# Reading an antibody interface on a RidA family protein

The starting design is an antibody Fv whose heavy chain sits on the helices of a RidA family protein from Pseudomonadota, while its light chain reaches a neighboring loop.

Target: MKREALRVEPISSAEVPIERQSELVMEQMKLCLETAGASLDSVMKCNVYCTSTKHFAAFNAVYARYFPNYPPARIFVCTPEWFGPFDVEIDCIAMM

Starting design: VH: EVQLQQSGPELEKPGASVKISCKASGYTFTFDFMNWVKQSNGKSLEWIGNISTRTGTISYNQKFKGRATLTVDKSSSTAYMQLKSLTSEDSAVYYCAREKEVGSPPHYWGQGTTLTVSS VL: DIQMTQSPASLSASVGETVTITCRASKNIEKYVAWYQQKQGKSPQLLVYNAKKLAEGVPSRFSGSGSGTQFSLKINSLQPEDFGSYYCQHLSDTSWTFGGGTKLEIK

Predicted complex (target, then binder):
Amino acid sequence: MKREALRVEPISSAEVPIERQSELVMEQMKLCLETAGASLDSVMKCNVYCTSTKHFAAFNAVYARYFPNYPPARIFVCTPEWFGPFDVEIDCIAMM
Amino acid sequence: EVQLQQSGPELEKPGASVKISCKASGYTFTFDFMNWVKQSNGKSLEWIGNISTRTGTISYNQKFKGRATLTVDKSSSTAYMQLKSLTSEDSAVYYCAREKEVGSPPHYWGQGTTLTVSS
Amino acid sequence: DIQMTQSPASLSASVGETVTITCRASKNIEKYVAWYQQKQGKSPQLLVYNAKKLAEGVPSRFSGSGSGTQFSLKINSLQPEDFGSYYCQHLSDTSWTFGGGTKLEIK
Repeated sequence: MKREALRVEPISSAEVPIERQSELVMEQMKLCLETAGASLDSVMKCNVYCTSTKHFAAFNAVYARYFPNYPPARIFVCTPEWFGPFDVEIDCIAMM
Repeated sequence: EVQLQQSGPELEKPGASVKISCKASGYTFTFDFMNWVKQSNGKSLEWIGNISTRTGTISYNQKFKGRATLTVDKSSSTAYMQLKSLTSEDSAVYYCAREKEVGSPPHYWGQGTTLTVSS
Repeated sequence: DIQMTQSPASLSASVGETVTITCRASKNIEKYVAWYQQKQGKSPQLLVYNAKKLAEGVPSRFSGSGSGTQFSLKINSLQPEDFGSYYCQHLSDTSWTFGGGTKLEIK
């Protein structure tokens, strides 16, 4: 299967709801794992970065849809300033 | 140009199942969510759910969960919505729709598929 | 579970008049509302998003306003092509909830 190039959508905190931004990052993570022959089931830890603690509940609602059973260990960290035009990022460690 | 072409009208009996198709063209099918909307009595609009055309992840409106099934076929750039256990309340026009960009409002709509369920 | 209460359900007006349609959300949805026009036998067409932003190609006689829970669509100087149905929609999360619609008819 050929890996699709990611479309970087212009997203800002003023234009797109945090739940939709959260879906985008979870979809990108899922795609990266599947392209490498892994899956969300092999994720051991997630690091989640947000611009505000007010986003926690909305992000969690989306996150839970991608990890319906036992979610991996997670750190949720807020940093009010970064260089991107978005409000949430995620990275992970997974068993390949 | 982006186009969403839906399958033709359906006539069914109560208790049957129906599968409506939505063929996409004019863009890369695997970069978005495909949404499905029901319009009853030419007025009420209800979201049924969406499916990631990239990963197959599905979100359903709770009202339709268990009765609606969303699928995609990447090789034909076609999304499908199946309804089971039809009743007369399922008689409606069904639309597929997608956002222009993820998180923007739905901009591209199919032409609609009329479903009539009668005894 | 966000509800959108749209009013009026129907409205009669003459060409050249100004009309306002309103929509109330059951929860604070910030600016995340869109407005659609639907003509008889056609699919909905986007008019306004993020409460106040006009979609491409939409005439400036359309305007949106509001925030939080109260929103309005205003149509100045109605034209013959503006008659049809109008819907609000919240876009504050994954789900889509539409208002009940407003049928705008020629008087």

All structures here are modeled, so every effect on binding is a prediction, not a measurement. Numbering is sequential along each chain, and residues without a heavy-chain or light-chain label belong to the target.

Heavy-chain CDR-H2 hydrogen-bonds to Glu27, Lys30 and Arg65, and heavy-chain Glu99 forms a salt bridge with Arg20. The light chain meets the loop from Ala14 to Pro17, plus Glu19, Glu23 and Arg65. Each mutant is made from, and compared with, the best design so far: the incumbent.

## Mutant 1

Q: Heavy-chain Phe33 packs on Glu27, heavy-chain Thr55 hydrogen-bonds to Glu27 and Lys30, heavy-chain Glu99 pairs with Arg20, and light-chain Thr94 bonds to Glu23 and Arg65. What follows from heavy-chain F33M, T55D and E99S with light-chain T94N?

A: The mutant is expected to be a much weaker binder and has no reliable pose. Removing a salt bridge and putting an acid beside Glu27 are both plausible costs.

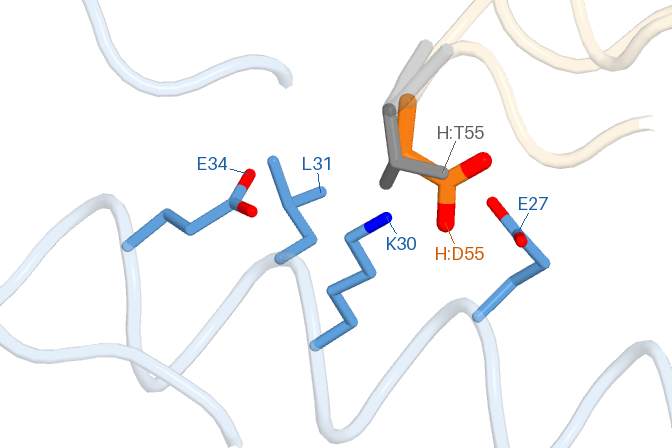
Heavy-chain T55D overlaid on the incumbent's pose near target Glu27 and Lys30, with the old side chain gray, the new one orange and target residues blue. In every panel, a dashed line is a polar contact in that particular model; some don't hold up in repeat predictions, and the text doesn't count them.

## Mutant 2

Q: Heavy-chain Phe31 has no steady contact, while heavy-chain Phe33 rests on Glu27. What about F31M with F33D?

A: A much weaker binder is expected, and its placement is uncertain. Aspartate probably replaces useful packing with repulsion from Glu27.

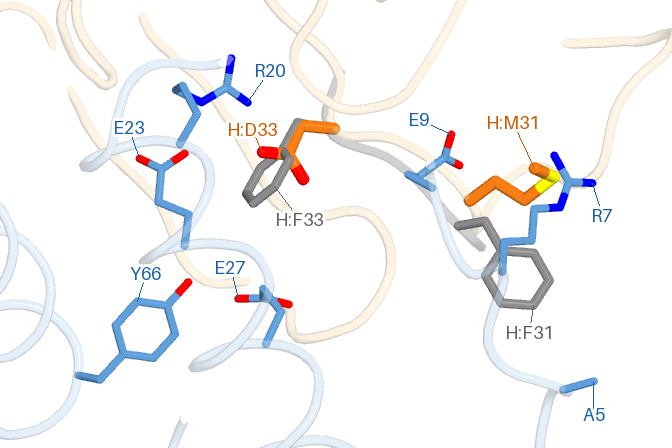
Heavy-chain F31M and F33D overlaid on the incumbent's pose near target Arg20, Glu23 and Glu27.

## Mutant 3

Q: Heavy-chain Val102 grazes Arg20, and heavy-chain Phe31 has no lasting partner. How do F31P and V102I fare?

A: This is expected to be a stronger binder and becomes the incumbent. Heavy-chain Ile102 packs on Ile11 and Leu24, suggesting that its extra carbon reaches a hydrophobic patch. The proline makes no steady contact but may share the credit. Heavy-chain Phe33 gains Glu23, and light-chain Asp93 no longer sits charge against charge with Glu19.

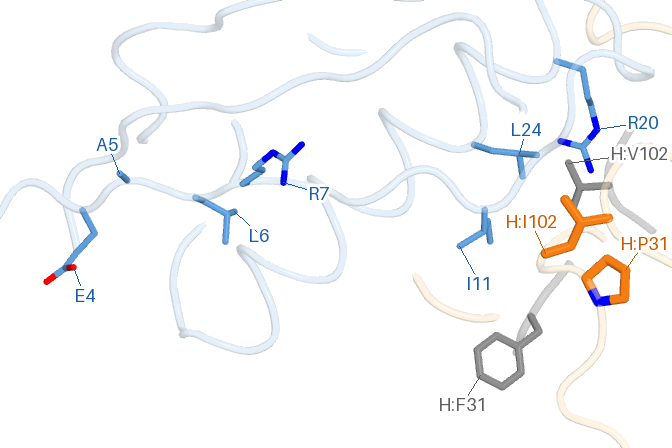
Heavy-chain F31P and V102I with target Ile11, Arg20 and Leu24.

## Mutant 4

Q: Heavy-chain Phe33 now covers Arg20, Glu23 and Glu27, and light-chain Asp93 touches Glu19. What do heavy-chain F33N and light-chain D93E do?

A: They give what is expected to be a much weaker binder, without a dependable pose. Asparagine likely cannot match the ring's broad contact with the helix.

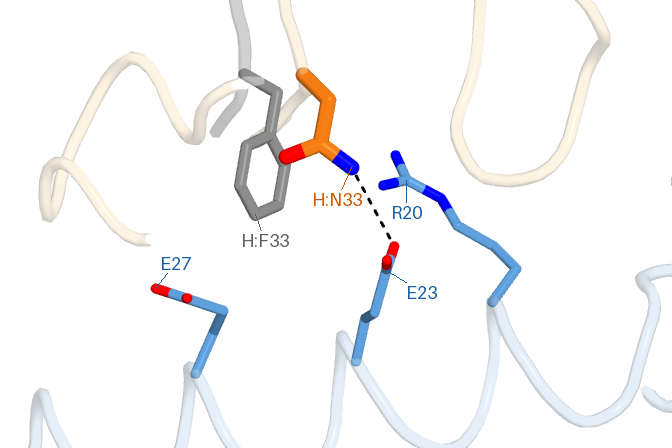
Heavy-chain F33N with target Arg20, Glu23 and Glu27.

## Mutant 5

Q: Heavy-chain Arg54 touches Leu31, and heavy-chain Thr55 bonds to Glu27. Light-chain Tyr32 covers Val16 and Pro17, which light-chain Leu91 brushes at the proline. What comes of heavy-chain R54K and T55Y with light-chain Y32H and L91Y?

A: No convincing complex emerges, and a much weaker binder is expected. Tyrosine may crowd the helix, and histidine offers the loop a more polar face.

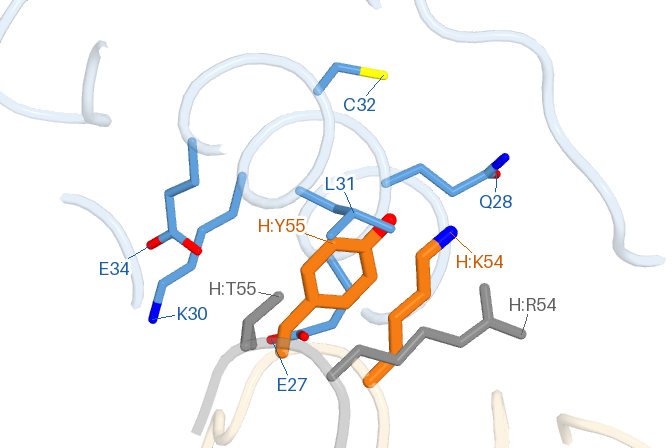
Heavy-chain R54K and T55Y overlaid on the incumbent's pose near target Glu27, Lys30 and Leu31.

## Mutant 6

Q: Heavy-chain Ser52 bonds to Glu27, heavy-chain Arg54 touches Leu31, heavy-chain Ile58 has no steady contact, and light-chain Tyr32 covers Val16 and Pro17. What about heavy-chain S52A, R54K and I58T with light-chain Y32F?

A: Expected to be a stronger binder, this mutant takes over as incumbent. The alanine packs on Glu27, the lysine and phenylalanine keep their predecessors' partners, and the threonine stays unengaged. Light-chain Thr94 loses its packing on Glu23. The serine and tyrosine hydroxyls seem dispensable, but no single edit can be credited.

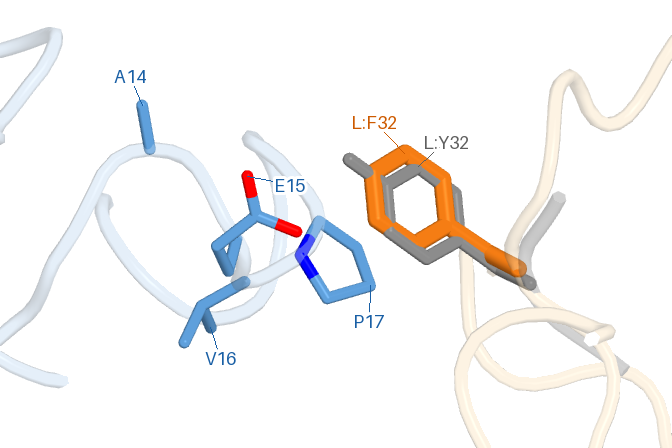
Light-chain Y32F with target Val16 and Pro17.

## Mutant 7

Q: In the heavy chain, Phe29 has no steady contact, Ala52 touches target Glu27, Lys54 touches target Leu31, and Thr57 bonds to target Glu27 and Lys30. How do F29S, A52N, K54G and T57F fare?

A: The result is expected to be a much weaker binder, with no settled position. Phenylalanine cannot make threonine's side-chain hydrogen bonds, one of several possible causes.

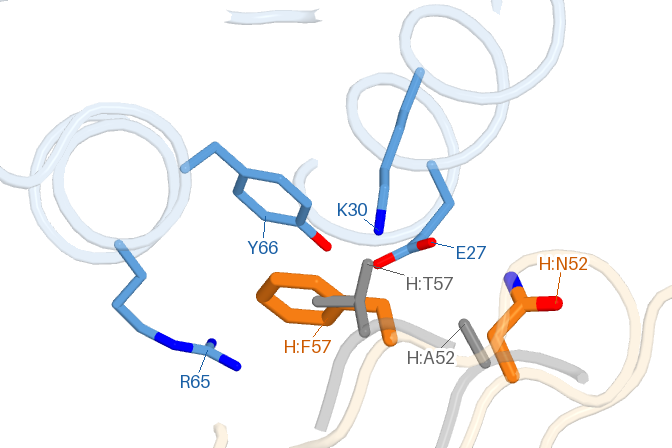
Heavy-chain A52N and T57F with target Glu27, Lys30 and Tyr66.

## Mutant 8

Q: Light-chain Phe32 lies on Val16 and Pro17. What does F32S do alone?

A: It is expected to make a much weaker binder, and the pose becomes unreliable. This hydrophobic stretch of loop apparently needs more cover than a small polar side chain provides.

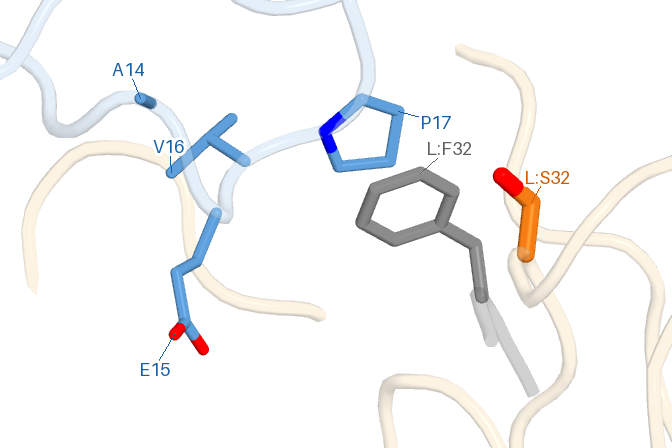
Light-chain F32S with target Val16 and Pro17.

## Mutant 9

Q: Heavy-chain Thr55 bonds to Glu27 and packs on Lys30 and Leu31. What happens with T55R?

A: A much weaker binder is expected, with no trustworthy pose. Arginine could in principle pair with Glu27, but the site seems to need something compact, and Lys30 may repel it.

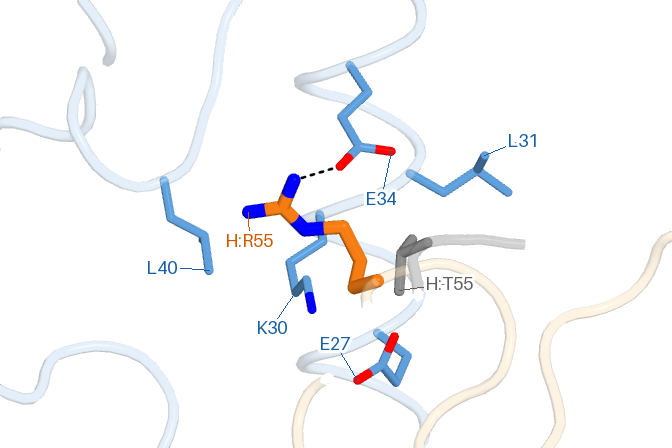
Heavy-chain T55R with target Glu27, Lys30 and Leu31.

## Mutant 10

Q: Heavy-chain Phe33 packs on Arg20 and Glu27, while heavy-chain Thr57 bonds to Glu27 and Lys30. What about F33L with T57R?

A: The pair is expected to yield a much weaker binder whose placement is unresolved. Leucine lacks the flat ring, and arginine may fit poorly beside Lys30 and Arg65.

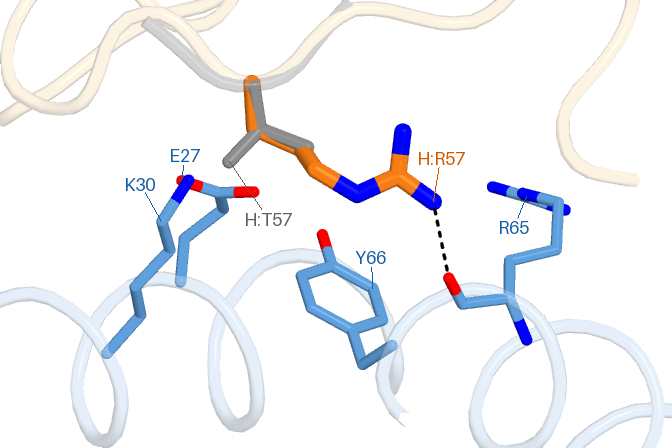
Heavy-chain T57R with target Glu27, Lys30 and Arg65.

## Mutant 11

Q: In the present incumbent, heavy-chain Pro31 packs on Ile11 and Gln28. What does P31D do?

A: This mutant is expected to be a weaker binder. Aspartate holds neither contact, suggesting that proline's compact nonpolar ring suits this spot.

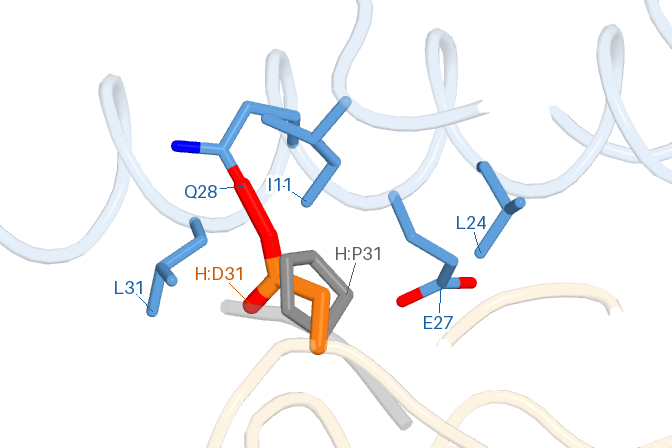
Heavy-chain P31D with target Ile11 and Gln28.

## Mutant 12

Q: Heavy-chain Phe33, Ala52 and Thr57 all meet Glu27, while heavy-chain Gly103 skims Val16 and Arg20. What follows from F33R, A52Y, T57Y and G103I?

A: The expectation is a much weaker binder, and modeling finds no firm pose. So much added bulk probably keeps the loops from seating.

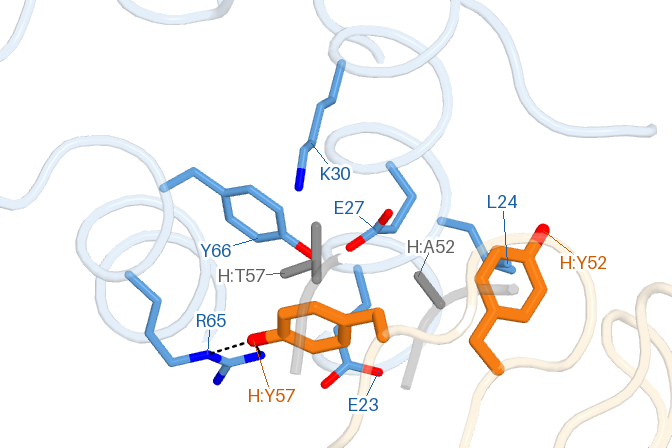
Heavy-chain A52Y and T57Y with target Glu27, Lys30 and Tyr66.

## Mutant 13

Q: Heavy-chain Phe29 makes no steady contact with the target. What does F29S do alone?

A: It is expected to give a stronger binder, the new incumbent. The serine is also unengaged. Light-chain Thr94 gains packing on Glu19, but light-chain Asp93 again nears that like charge, and light-chain Lys53 loses its salt bridge with Glu15. These contacts do not explain the gain, which may reflect a reshaped CDR-H1. Mutant 7 probably suffered from its other edits.

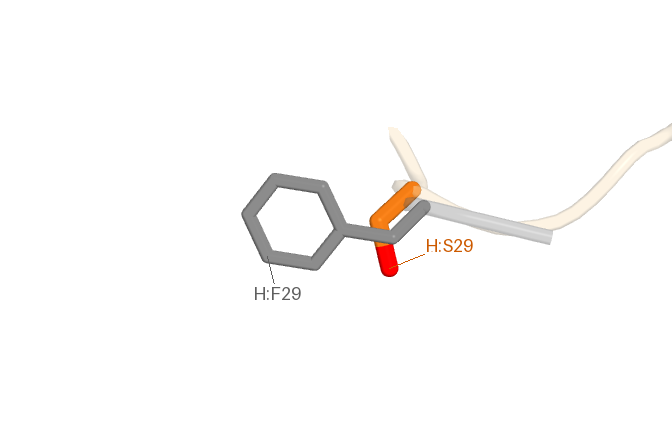
Heavy-chain F29S, with no target residue close enough to draw.

## Mutant 14

Q: Heavy-chain Phe33 packs on Arg20 and Glu27, and heavy-chain Lys54 on Leu31. Light-chain Ser92 grazes Pro17 and Glu19, and light-chain Asp93 sits near Glu19. How do heavy-chain F33Y and K54V fare with light-chain S92Y and D93G?

A: Together they are expected to make a much weaker binder. The valine keeps Leu31, but heavy-chain Tyr33 only skims the helix, and both new light-chain residues just brush Glu19. Lost packing may outweigh any relief from charge repulsion.

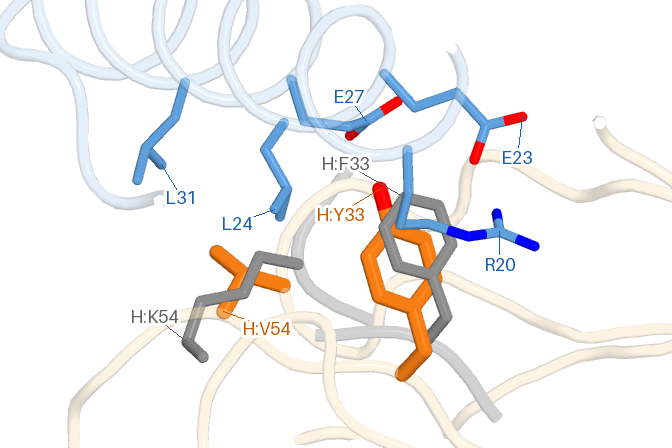
Heavy-chain F33Y and K54V with target Arg20, Glu27 and Leu31.

## Mutant 15

Q: Heavy-chain Thr57 bonds to Glu27 and Lys30 and touches Tyr66. What if T57L accompanies the same heavy-chain F33Y and light-chain S92Y and D93G?

A: Again a much weaker binder is expected. Heavy-chain Tyr33 bonds to Arg20 but leaves Glu27, and the leucine packs on Glu27, Arg65 and Tyr66 without hydrogen bonds. New contacts elsewhere, including a backbone bond from heavy-chain Thr58 to Arg65, apparently do not compensate.

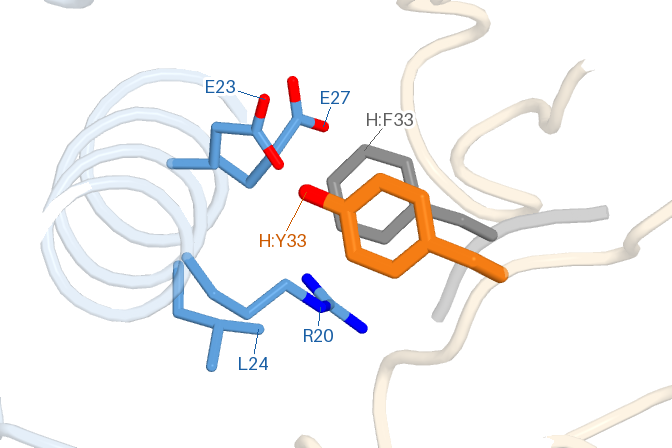
Heavy-chain F33Y with target Arg20 and Glu27.

## Mutant 16

Q: Heavy-chain Thr55 bonds to Glu27, and light-chain Phe32 covers Val16 and Pro17. What about heavy-chain T55I with light-chain F32V?

A: This is expected to be a much weaker binder, with no credible pose. Isoleucine keeps threonine's branching but lacks its hydroxyl, and valine may be too small to cover the loop.

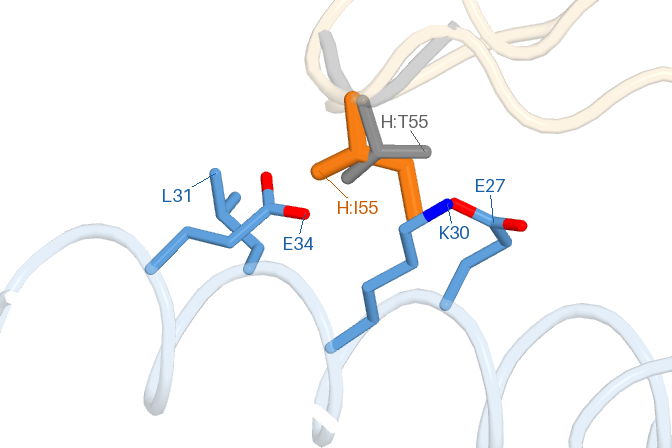
Heavy-chain T55I overlaid on the incumbent's pose near target Glu27, Lys30 and Leu31.

## Mutant 17

Q: Heavy-chain Ala52 touches Glu27, heavy-chain Thr57 bonds to Glu27 and Lys30, heavy-chain Ile102 packs on Ile11 and Leu24, and light-chain Asp93 lies near Glu19. What comes of heavy-chain A52Y, T57H and I102T with light-chain D93T?

A: A much weaker binder is expected. The tyrosine bonds to Gln28 and light-chain Thr93 packs on Glu19, but the histidine loses Lys30 and heavy-chain Thr102 loses Ile11. Heavy-chain Pro31 and Phe33 both come off Glu27, suggesting that the larger rings displace their neighbors.

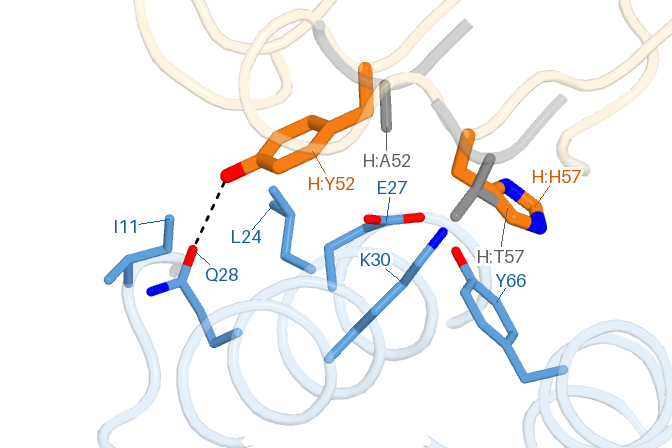
Heavy-chain A52Y and T57H with target Glu27, Gln28 and Lys30.

## The final design

Mutant 13 is the best overall, carrying heavy-chain F29S, F31P, S52A, R54K, I58T and V102I with light-chain Y32F. It is expected to be a much stronger binder than the start, although its modeled interface is only moderately confident.

Final design: VH: EVQLQQSGPELEKPGASVKISCKASGYTSTPDFMNWVKQSNGKSLEWIGNIATKTGTTSYNQKFKGRATLTVDKSSSTAYMQLKSLTSEDSAVYYCAREKEIGSPPHYWGQGTTLTVSS VL: DIQMTQSPASLSASVGETVTITCRASKNIEKFVAWYQQKQGKSPQLLVYNAKKLAEGVPSRFSGSGSGTQFSLKINSLQPEDFGSYYCQHLSDTSWTFGGGTKLEIK

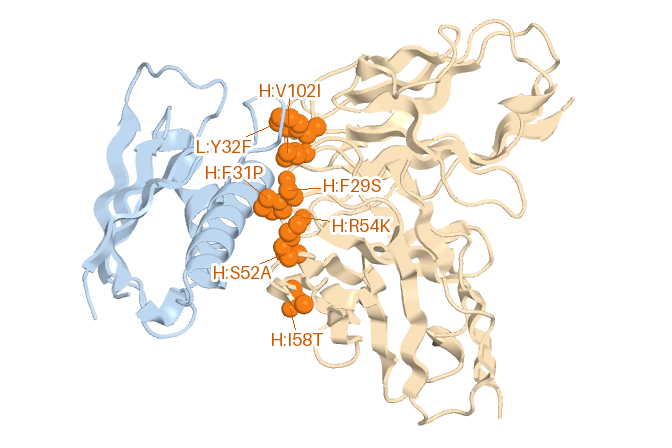
The final complex, with the target pale blue, the binder pale orange and side chains that differ from the start as orange spheres.

## What this target wants

The predictions favor compact side chains around Glu27 and Lys30: hydrogen-bonding threonines at heavy-chain 55 and 57, and a small residue at heavy-chain 52. They also favor phenylalanine at heavy-chain 33, against Arg20 and Glu27. Every mutant replacing it fares much worse, though always with other edits present.

Nonpolar patches favor nonpolar partners: a phenylalanine or tyrosine ring at light-chain 32 over Val16 and Pro17, isoleucine at heavy-chain 102 on Ile11 and Leu24, and proline at heavy-chain 31. Serine at heavy-chain 29 appears to help indirectly. The final model also pairs heavy-chain Glu99 with Arg20, light-chain Lys31 with Glu15, and heavy-chain Ser59 with Arg65, though none is tested alone.

The predictions argue against adding bulk or charge at heavy-chain 55 and 57, enlarging heavy-chain 52, placing aspartate at heavy-chain 31, and shrinking the ring at light-chain 32.